# Designing a minibinder against a plasmid stabilization protein

A lone lysine stands out on one helical face of a plasmid stabilization protein from Bacillota, amid acidic, neutral polar and hydrophobic side chains. That face was the target of an 89-residue minibinder. Every structure and binding effect described here was predicted by computation, and none was measured.

Target sequence, possibly a single domain of the protein: MKYSVIRTDKFNDQLTDIILYINATFSKKEAIEYLDFLEIQINNLSEFLYIGVVPSYQPIAKQGYRALVCKQNIIFYKVNEEKKEIVLHIIVSSKKNYLYMI

Starting binder: SRELRRFLRELARRFPSRNVQEAIRRLMRAMERFEFASSPDEISEARRELLRAVLEVQDLLKKEGDEAAARRLERYGREFFREYERRRR

A model of the two together, with the target as the first chain:
Amino acid sequence: MKYSVIRTDKFNDQLTDIILYINATFSKKEAIEYLDFLEIQINNLSEFLYIGVVPSYQPIAKQGYRALVCKQNIIFYKVNEEKKEIVLHIIVSSKKNYLYMI
Amino acid sequence: SRELRRFLRELARRFPSRNVQEAIRRLMRAMERFEFASSPDEISEARRELLRAVLEVQDLLKKEGDEAAARRLERYGREFFREYERRRR
Repeated sequence: MKYSVIRTDKFNDQLTDIILYINATFSKKEAIEYLDFLEIQINNLSEFLYIGVVPSYQPIAKQGYRALVCKQNIIFYKVNEEKKEIVLHIIVSSKKNYLYMI
Repeated sequence: SRELRRFLRELARRFPSRNVQEAIRRLMRAMERFEFASSPDEISEARRELLRAVLEVQDLLKKEGDEAAARRLERYGREFFREYERRRR
């Protein structure tokens, strides 16, 4: 059974920034390959809801966030079991201090 | 949206290459599909296809040596995405 995937405006903006950055810095091929990779990971997440890890930072974990590592970036998402939805809140570089972004 | 379409028509005049012309047409069609997408799944798919189309035109503009046009396309593309997302709230 697949949950619906809801992507926030913030997630969409961040994803666009990442893809455009890869295209500008490396190549169109690498940008498209990463975009395809992300979409596969998101599709897997819709079937395997809790495959992302629980964040080690307790306040974020207590809010119900899970973290899906996608190479250089991390997707922070929540599962809404009542609505059968996964909400993708942000996608950020694993090298950034993302605690203030949540 | 009118600004991005105006810019794309300008690019089509400046770059008569068949590859650039075809990439611009694909981008315009992707913009249309995104504008009329209604379900969350349709919106996500159309957004992905629109992003791919922008990357294709940007790549061709860089190969033509026009980095400034590629940066302008990026800015207009971001504005287009944000305009339509705001309207759906």

In the starting model, the binder's third helix ran across the target's hydrophobic Ile19, Leu20, Ile32 and Leu35 and reached the lysine, Lys28. Its fourth helix and tail faced the target's Asp9, Asp13 and Asp17. All mutations were in the binder, and each mutant was compared with the reference, the best design up to that point.

## 1. R48E+L51I+E74N

With R48E+L51I+E74N, predicted binding was far weaker. In the reference, the binder's Arg48 lay against target Leu35 and Glu39, Leu51 against Ile19 and Leu20, and Glu74 against Leu20. The mutant could not be placed reliably, so its contacts are unknown. A new negative charge near the target's Glu39 or a reshaped hydrophobic contact could have been responsible.

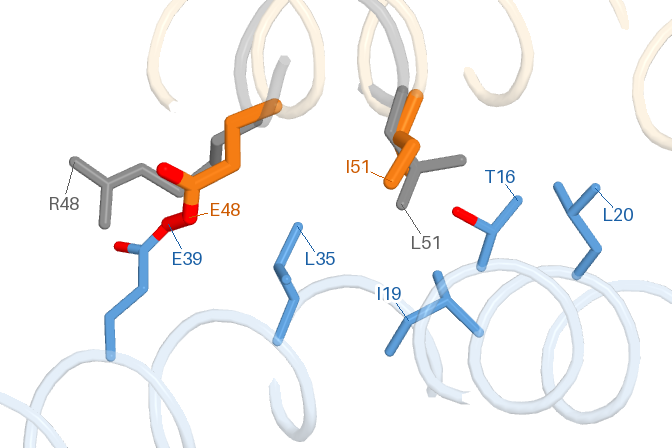
R48E and L51I near target Ile19, Leu20, Leu35 and Glu39, with old side chains in gray, new ones in orange and target residues in blue. Here and below, any dashes link polar atoms that lie close in one sampled model; the discussion ignores those that don't recur across predictions.

## 2. E56S+Q58R+D59S

E56S+Q58R+D59S weakened predicted binding. The binder's Glu56 and Asp59 had both formed salt bridges with target Lys28, whereas Ser56 offered a hydrogen bond and Ser59 only grazed it. Position 58 stayed marginal, and binder Arg47 lost its hydrogen bonds to target Asn12 and Thr16. Removing the negative charge around the lysine was one plausible cause.

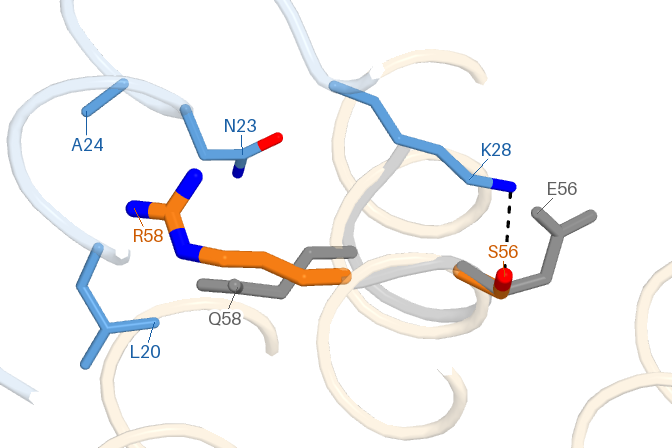
Q58R and E56S with target Leu20, Asn23, Ala24 and Lys28.

## 3. R47Y+R52K+L55Y

Predicted binding was much weaker for R47Y+R52K+L55Y, and the modelled complex was too uncertain to read. Binder Arg47 had hydrogen-bonded to target Thr16 and the Asn12 backbone, Arg52 had touched Ile32 and paired with Asp36, and Leu55 had rested on Asn23. The rigid tyrosine rings may have fitted poorly where flexible side chains had been.

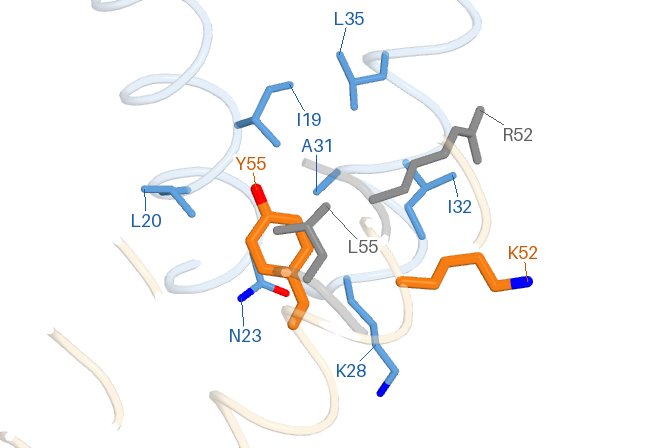
L55Y and R52K with target Ile19, Asn23, Ile32 and Leu35.

## 4. E64A

E64A left predicted binding essentially unchanged. Neither glutamate nor alanine at this position in the binder's third helix made lasting contact with the target, which probably explains why the charge was dispensable.

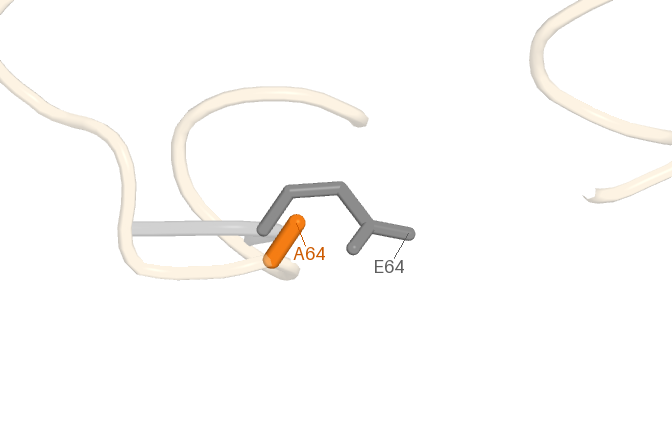
E64A, with no target residue close enough to be drawn.

## 5. R48M

R48M gave weaker predicted binding. Methionine kept the arginine's contacts with target Leu35 and Glu39, and binder Arg52 even gained a contact with Leu35 and a salt bridge to Glu39. These contacts do not explain the loss, although a long, uncharged side chain may suit this partly acidic surface poorly.

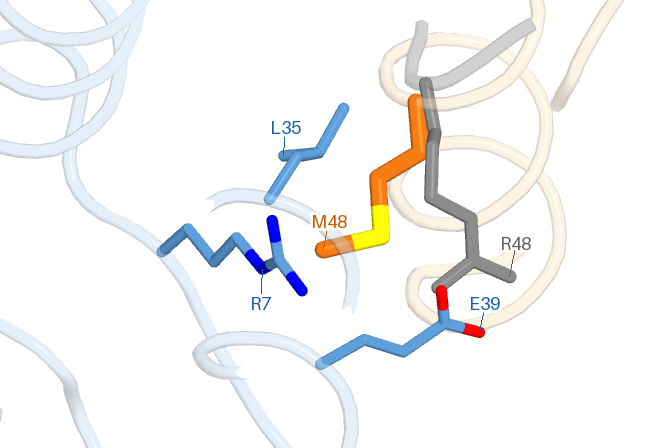
R48M with target Arg7, Leu35 and Glu39.

## 6. E56R

Under E56R, predicted binding became weaker. The binder's Glu56 had formed a salt bridge with target Lys28, and arginine put a positive charge close to that lysine instead. An attraction had presumably become a repulsion.

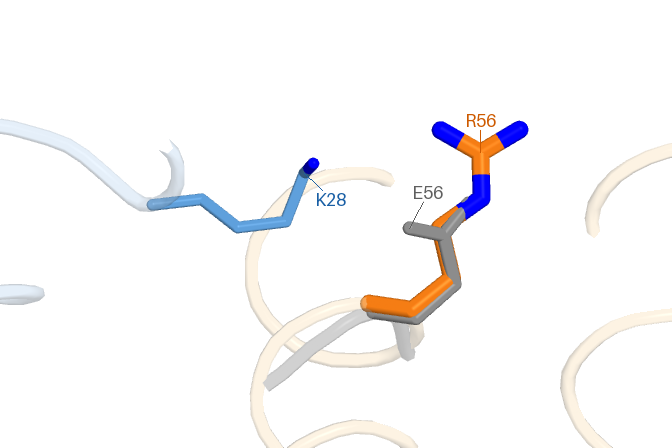
E56R beside target Lys28.

## 7. D59T+R78F

D59T+R78F made predicted binding far weaker and yielded no trustworthy placement. Binder Asp59 had paired with target Lys28, while Arg78 in the fourth helix had paired with Asp17 and leaned on Leu20. Neither threonine nor phenylalanine can form a salt bridge, so either replacement could have been costly.

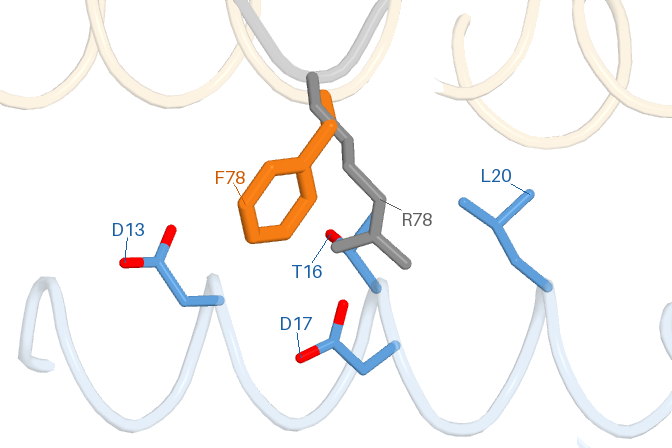
R78F with target Asp13, Thr16, Asp17 and Leu20.

## 8. R89N

R89N made little difference to predicted binding. The binder's last residue exchanged a salt bridge with target Asp9 for a hydrogen bond to the same residue. At a probably mobile chain end, a neutral polar partner seemed sufficient.

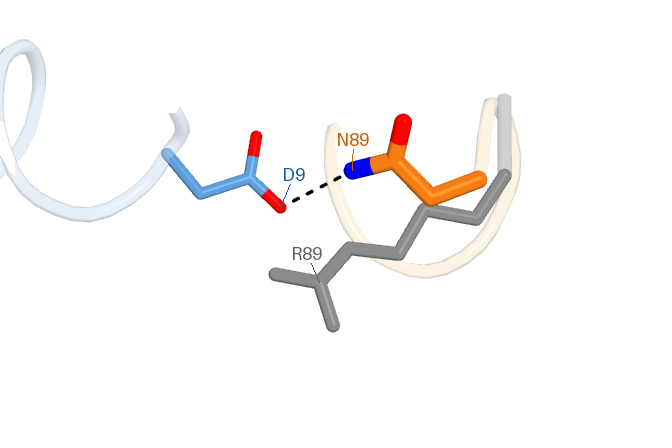
R89N beside target Asp9.

## 9. S44Q+R48A+R82Y

Predicted binding held steady with S44Q+R48A+R82Y. The binder's Gln44 settled against target Arg7, which serine had only brushed, while Ala48 gave up Leu35 and scarcely reached Glu39. Tyr82 traded a salt bridge with target Asp13 for a nonionic contact there and a hydrogen bond to Asp17. Binder Arg52 again picked up target Leu35 and Glu39. Gains may have offset losses, but Arg48 was evidently not indispensable.

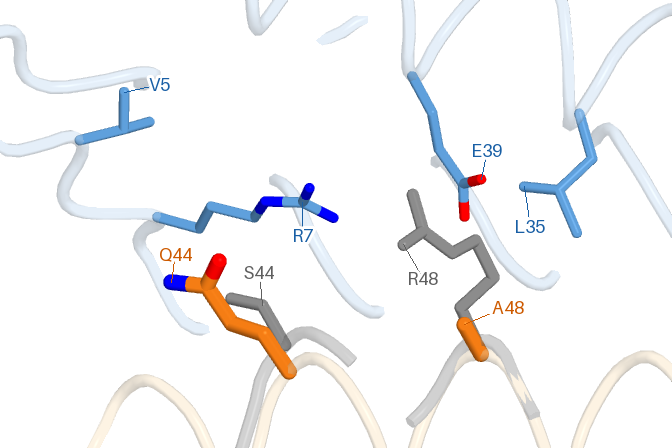
R48A and S44Q with target Val5, Arg7, Leu35 and Glu39.

## 10. E49Q+D59E

For E49Q+D59E, predicted binding was about the same. Binder position 49 stayed clear of the target, and Glu59 kept the aspartate's salt bridge to target Lys28. Elsewhere, binder Arg48 gained a salt bridge to Asp36 and Arg47 lost its hydrogen bond to the Asn12 backbone. The flexible lysine apparently accepted an acid of either length.

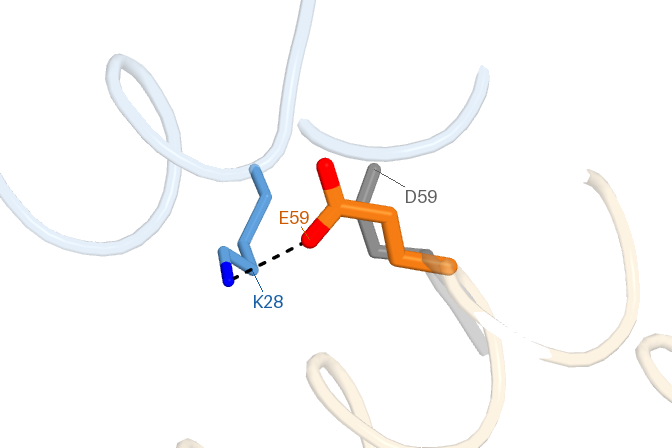
D59E beside target Lys28.

## 11. L55V+A69G

L55V+A69G strengthened predicted binding, and this mutant became the reference. The binder's Leu55 had rested on target Asn23, whereas the shorter Val55 touched Lys28 and Ile32 as well. Binder Leu51 added a contact with Thr16 and Glu56 lay closer against Lys28, although Arg78 left Leu20 and Lys63 came near the like-charged Lys28.

A compact side chain may have let the third helix sit more snugly. Position 69 made no steady contact with the target, which makes valine the likelier contributor, but the two mutations were not tested separately.

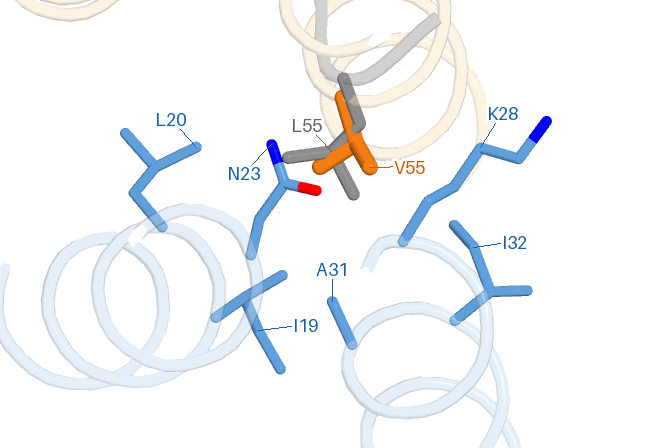
L55V with target Asn23, Lys28, Ala31 and Ile32.

## 12. R48V+E56K

R48V+E56K produced no clear change in predicted binding. The binder's Val48 still touched target Leu35 and Glu39 but lacked the salt bridge to Asp36 that Arg48 made in this reference. Lys56 lost the glutamate's pairing with target Lys28, and binder Arg82 lost its pairing with Asp13. The contacts do not account for this tolerance, though Lys56 hardly reached Lys28 and may have escaped the repulsion suspected for Arg56.

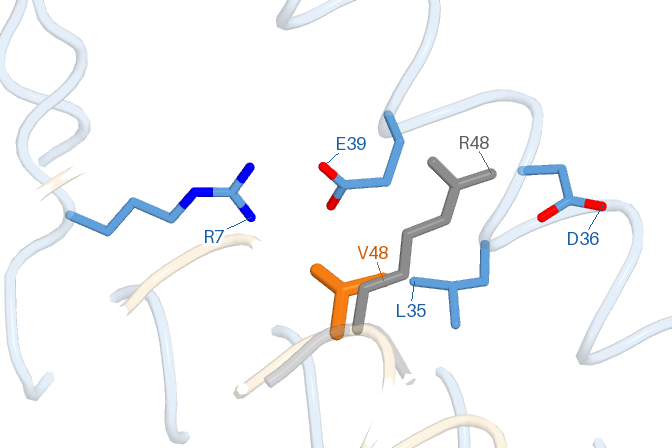
R48V with target Arg7, Leu35, Asp36 and Glu39.

## 13. A30Q+R52K+R75A

With A30Q+R52K+R75A, predicted binding stayed level. Binder positions 30 and 75 had no persistent target contact before or after. Lys52 preserved the arginine's contact with target Ile32 and its salt bridge to Asp36, and also touched Leu35. Both side chains offer a hydrocarbon stem and a positive tip, which seems to suit this boundary between hydrophobic and acidic surface.

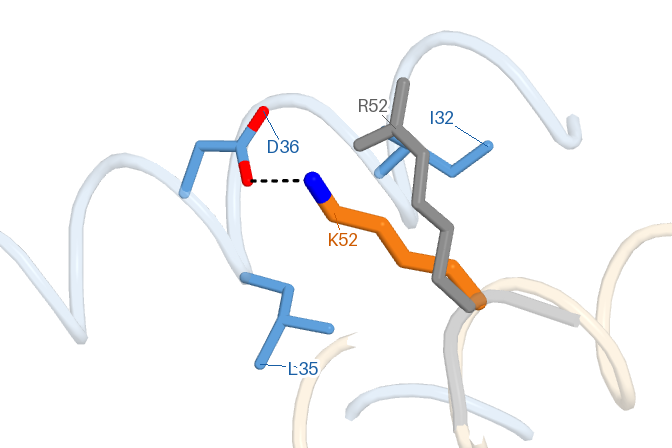
R52K with target Ile32, Leu35 and Asp36.

## 14. D59Y+R89Q

Weaker predicted binding followed D59Y+R89Q. The binder's Tyr59 lay against target Lys28 without the aspartate's salt bridge, and Gln89 replaced the salt bridge to Asp9 with a hydrogen bond. Binder Arg48, Glu56 and Lys62 also lost contacts with target Leu35, Lys28 and Asn23, respectively. Since the similar R89N had been tolerated, the missing acid at position 59 was the likelier cause.

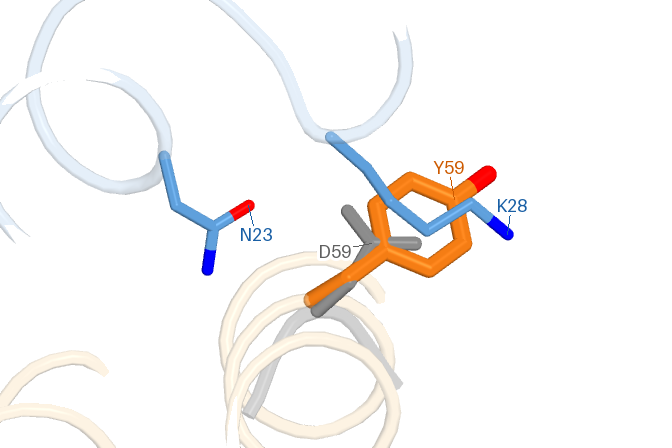
D59Y with target Asn23 and Lys28.

## 15. R48M

R48M, tried on the current reference, made predicted binding far weaker. Methionine reached target Arg7 and Leu38 as well as Leu35 and Glu39, but could not keep the salt bridge to Asp36. Binder Arg47 and Arg52 gained polar contacts, while Leu51 lost target Leu20 and Arg78 lay less closely on Asp17. Valine had been tolerated without that salt bridge, so the longer methionine may have shifted the binder away from Leu20.

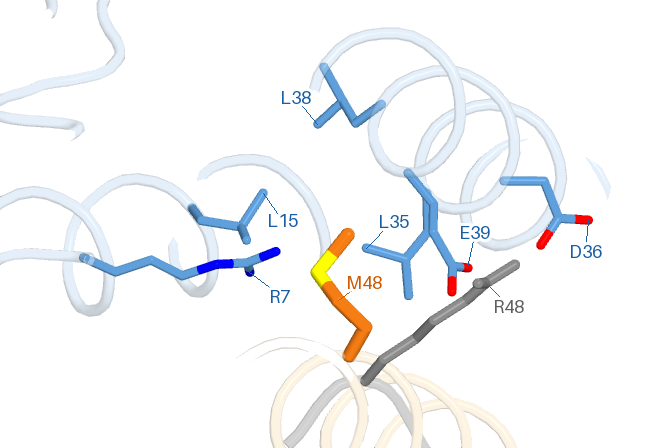
R48M with target Arg7, Leu35, Asp36, Leu38 and Glu39.

## 16. L51F+R78Q+R89E

Predicted binding was much weaker with L51F+R78Q+R89E, for which no dependable complex emerged. Binder Leu51 had nestled among target Thr16, Ile19, Leu20 and Leu35, where phenylalanine may have been too bulky. Gln78 removed the charge that had paired with target Asp17, and Glu89 put an acid where arginine had paired with Asp9. Any of these could have contributed.

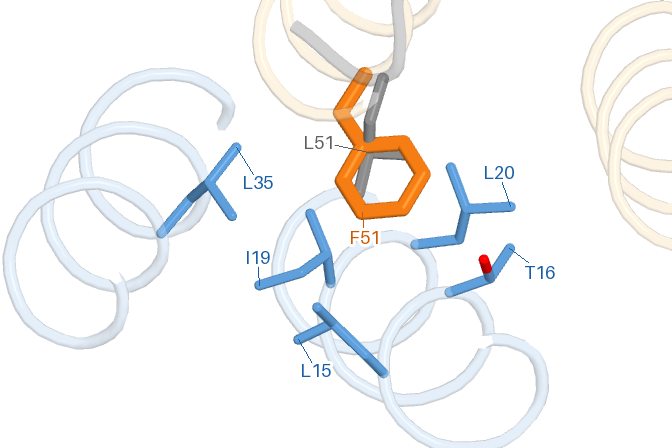
L51F with target Thr16, Ile19, Leu20 and Leu35.

## 17. K62R

K62R gave stronger predicted binding and was carried into the reference. The binder's Lys62 had hydrogen-bonded to the backbone of target Asn23, whereas arginine lay against the neighbouring Ala24. The charge was unchanged, so the gain may have come from the longer side chain and its flat tip covering this edge of the site better.

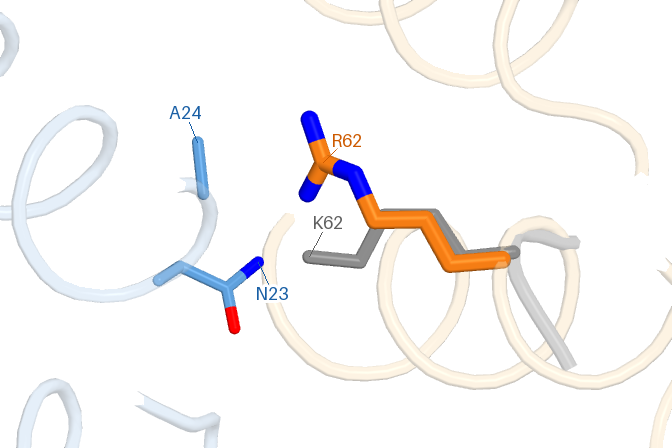
K62R with target Asn23 and Ala24.

## 18. R48F+V55L

R48F+V55L left predicted binding far weaker. The binder's Phe48 touched target Leu15, Leu35 and Glu39 but lacked the salt bridge to Asp36. Leu55 met target Ile19, Asn23 and Ala31, giving up valine's contacts with Lys28 and Ile32. Despite new polar contacts from binder Arg47 and Arg52, Leu51 lost target Ile19 and Leu20, and Arg62 lost Ala24. Extra bulk at either position may have unseated the helix.

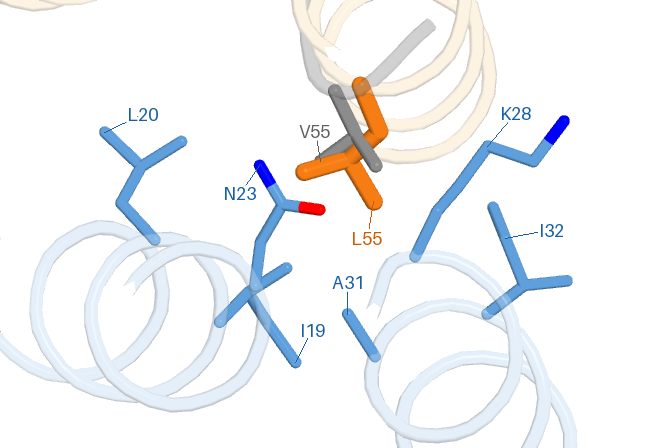
V55L with target Ile19, Asn23, Lys28, Ala31 and Ile32.

## 19. Q21N+R75A+R78K

Predicted binding was stronger for Q21N+R75A+R78K, and all three mutations were kept. Binder positions 21 and 75 remained out of steady contact with the target. Lys78 retained the salt bridge to target Asp17 without lying against it as arginine had, and binder Glu74 came close to that same acid. These contacts offer no clear reason for the gain, and no single mutation can be credited.

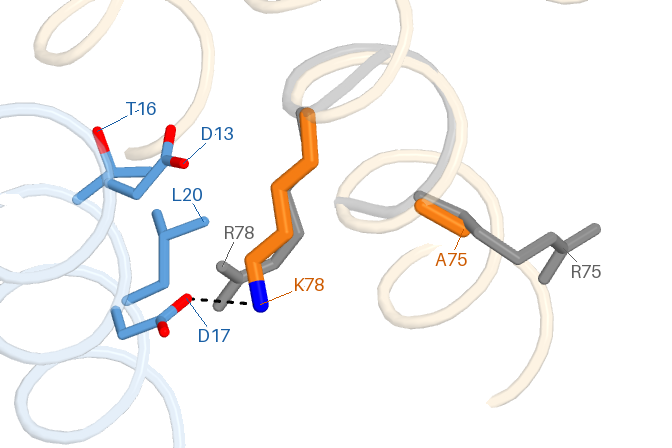
R78K and R75A with target Asp13, Thr16, Asp17 and Leu20.

## The final design

The best design overall was mutant 19, which carried Q21N+L55V+K62R+A69G+R75A+R78K. Its predicted binding was far stronger than that of the starting binder, and its interface was modelled with confidence.

Final binder: SRELRRFLRELARRFPSRNVNEAIRRLMRAMERFEFASSPDEISEARRELLRAVVEVQDLLRKEGDEAGARRLEAYGKEFFREYERRRR

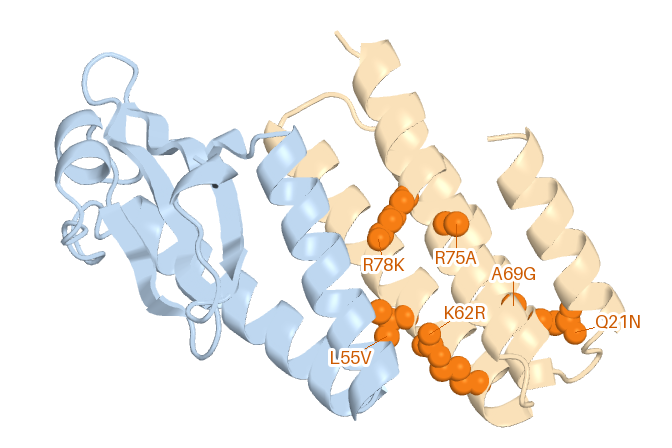
The whole final complex, with the target in pale blue, the binder in pale orange and the side chains that differ from the start as orange spheres.

## What this target wants from a binder

The predictions favored a closely fitted hydrophobic centre on the binder's third helix. Leu51 covered target Thr16, Ile19, Leu20 and Leu35, while compact Val55 met Asn23, Lys28 and Ile32. Mutants with aromatic residues at either position, or isoleucine at 51, fared badly, though always alongside other mutations.

Around that centre, the models favored complementary charge. Target Lys28 was best served by aspartate or glutamate at binder position 59, with glutamate at 56 in support. Arginine or lysine at 52 suited target Asp36, and a positive residue at 78, finally lysine, suited Asp17. At the edges, binder Arg62 was preferred to lysine beside target Ala24, and Arg47 hydrogen-bonded to Asn12 and Thr16, although its value was never isolated. Position 89 accepted arginine or asparagine opposite target Asp9.

The predictions argued against arginine at binder position 56 and, less directly, against removing the charge at 59 or 78. At position 48 they favored keeping arginine, tolerated alanine or valine in combination, and disfavored methionine, with glutamate and phenylalanine also suspect. Extra hydrophobic contact there was best avoided when it came at the expense of Leu51's hold on the target's Leu20.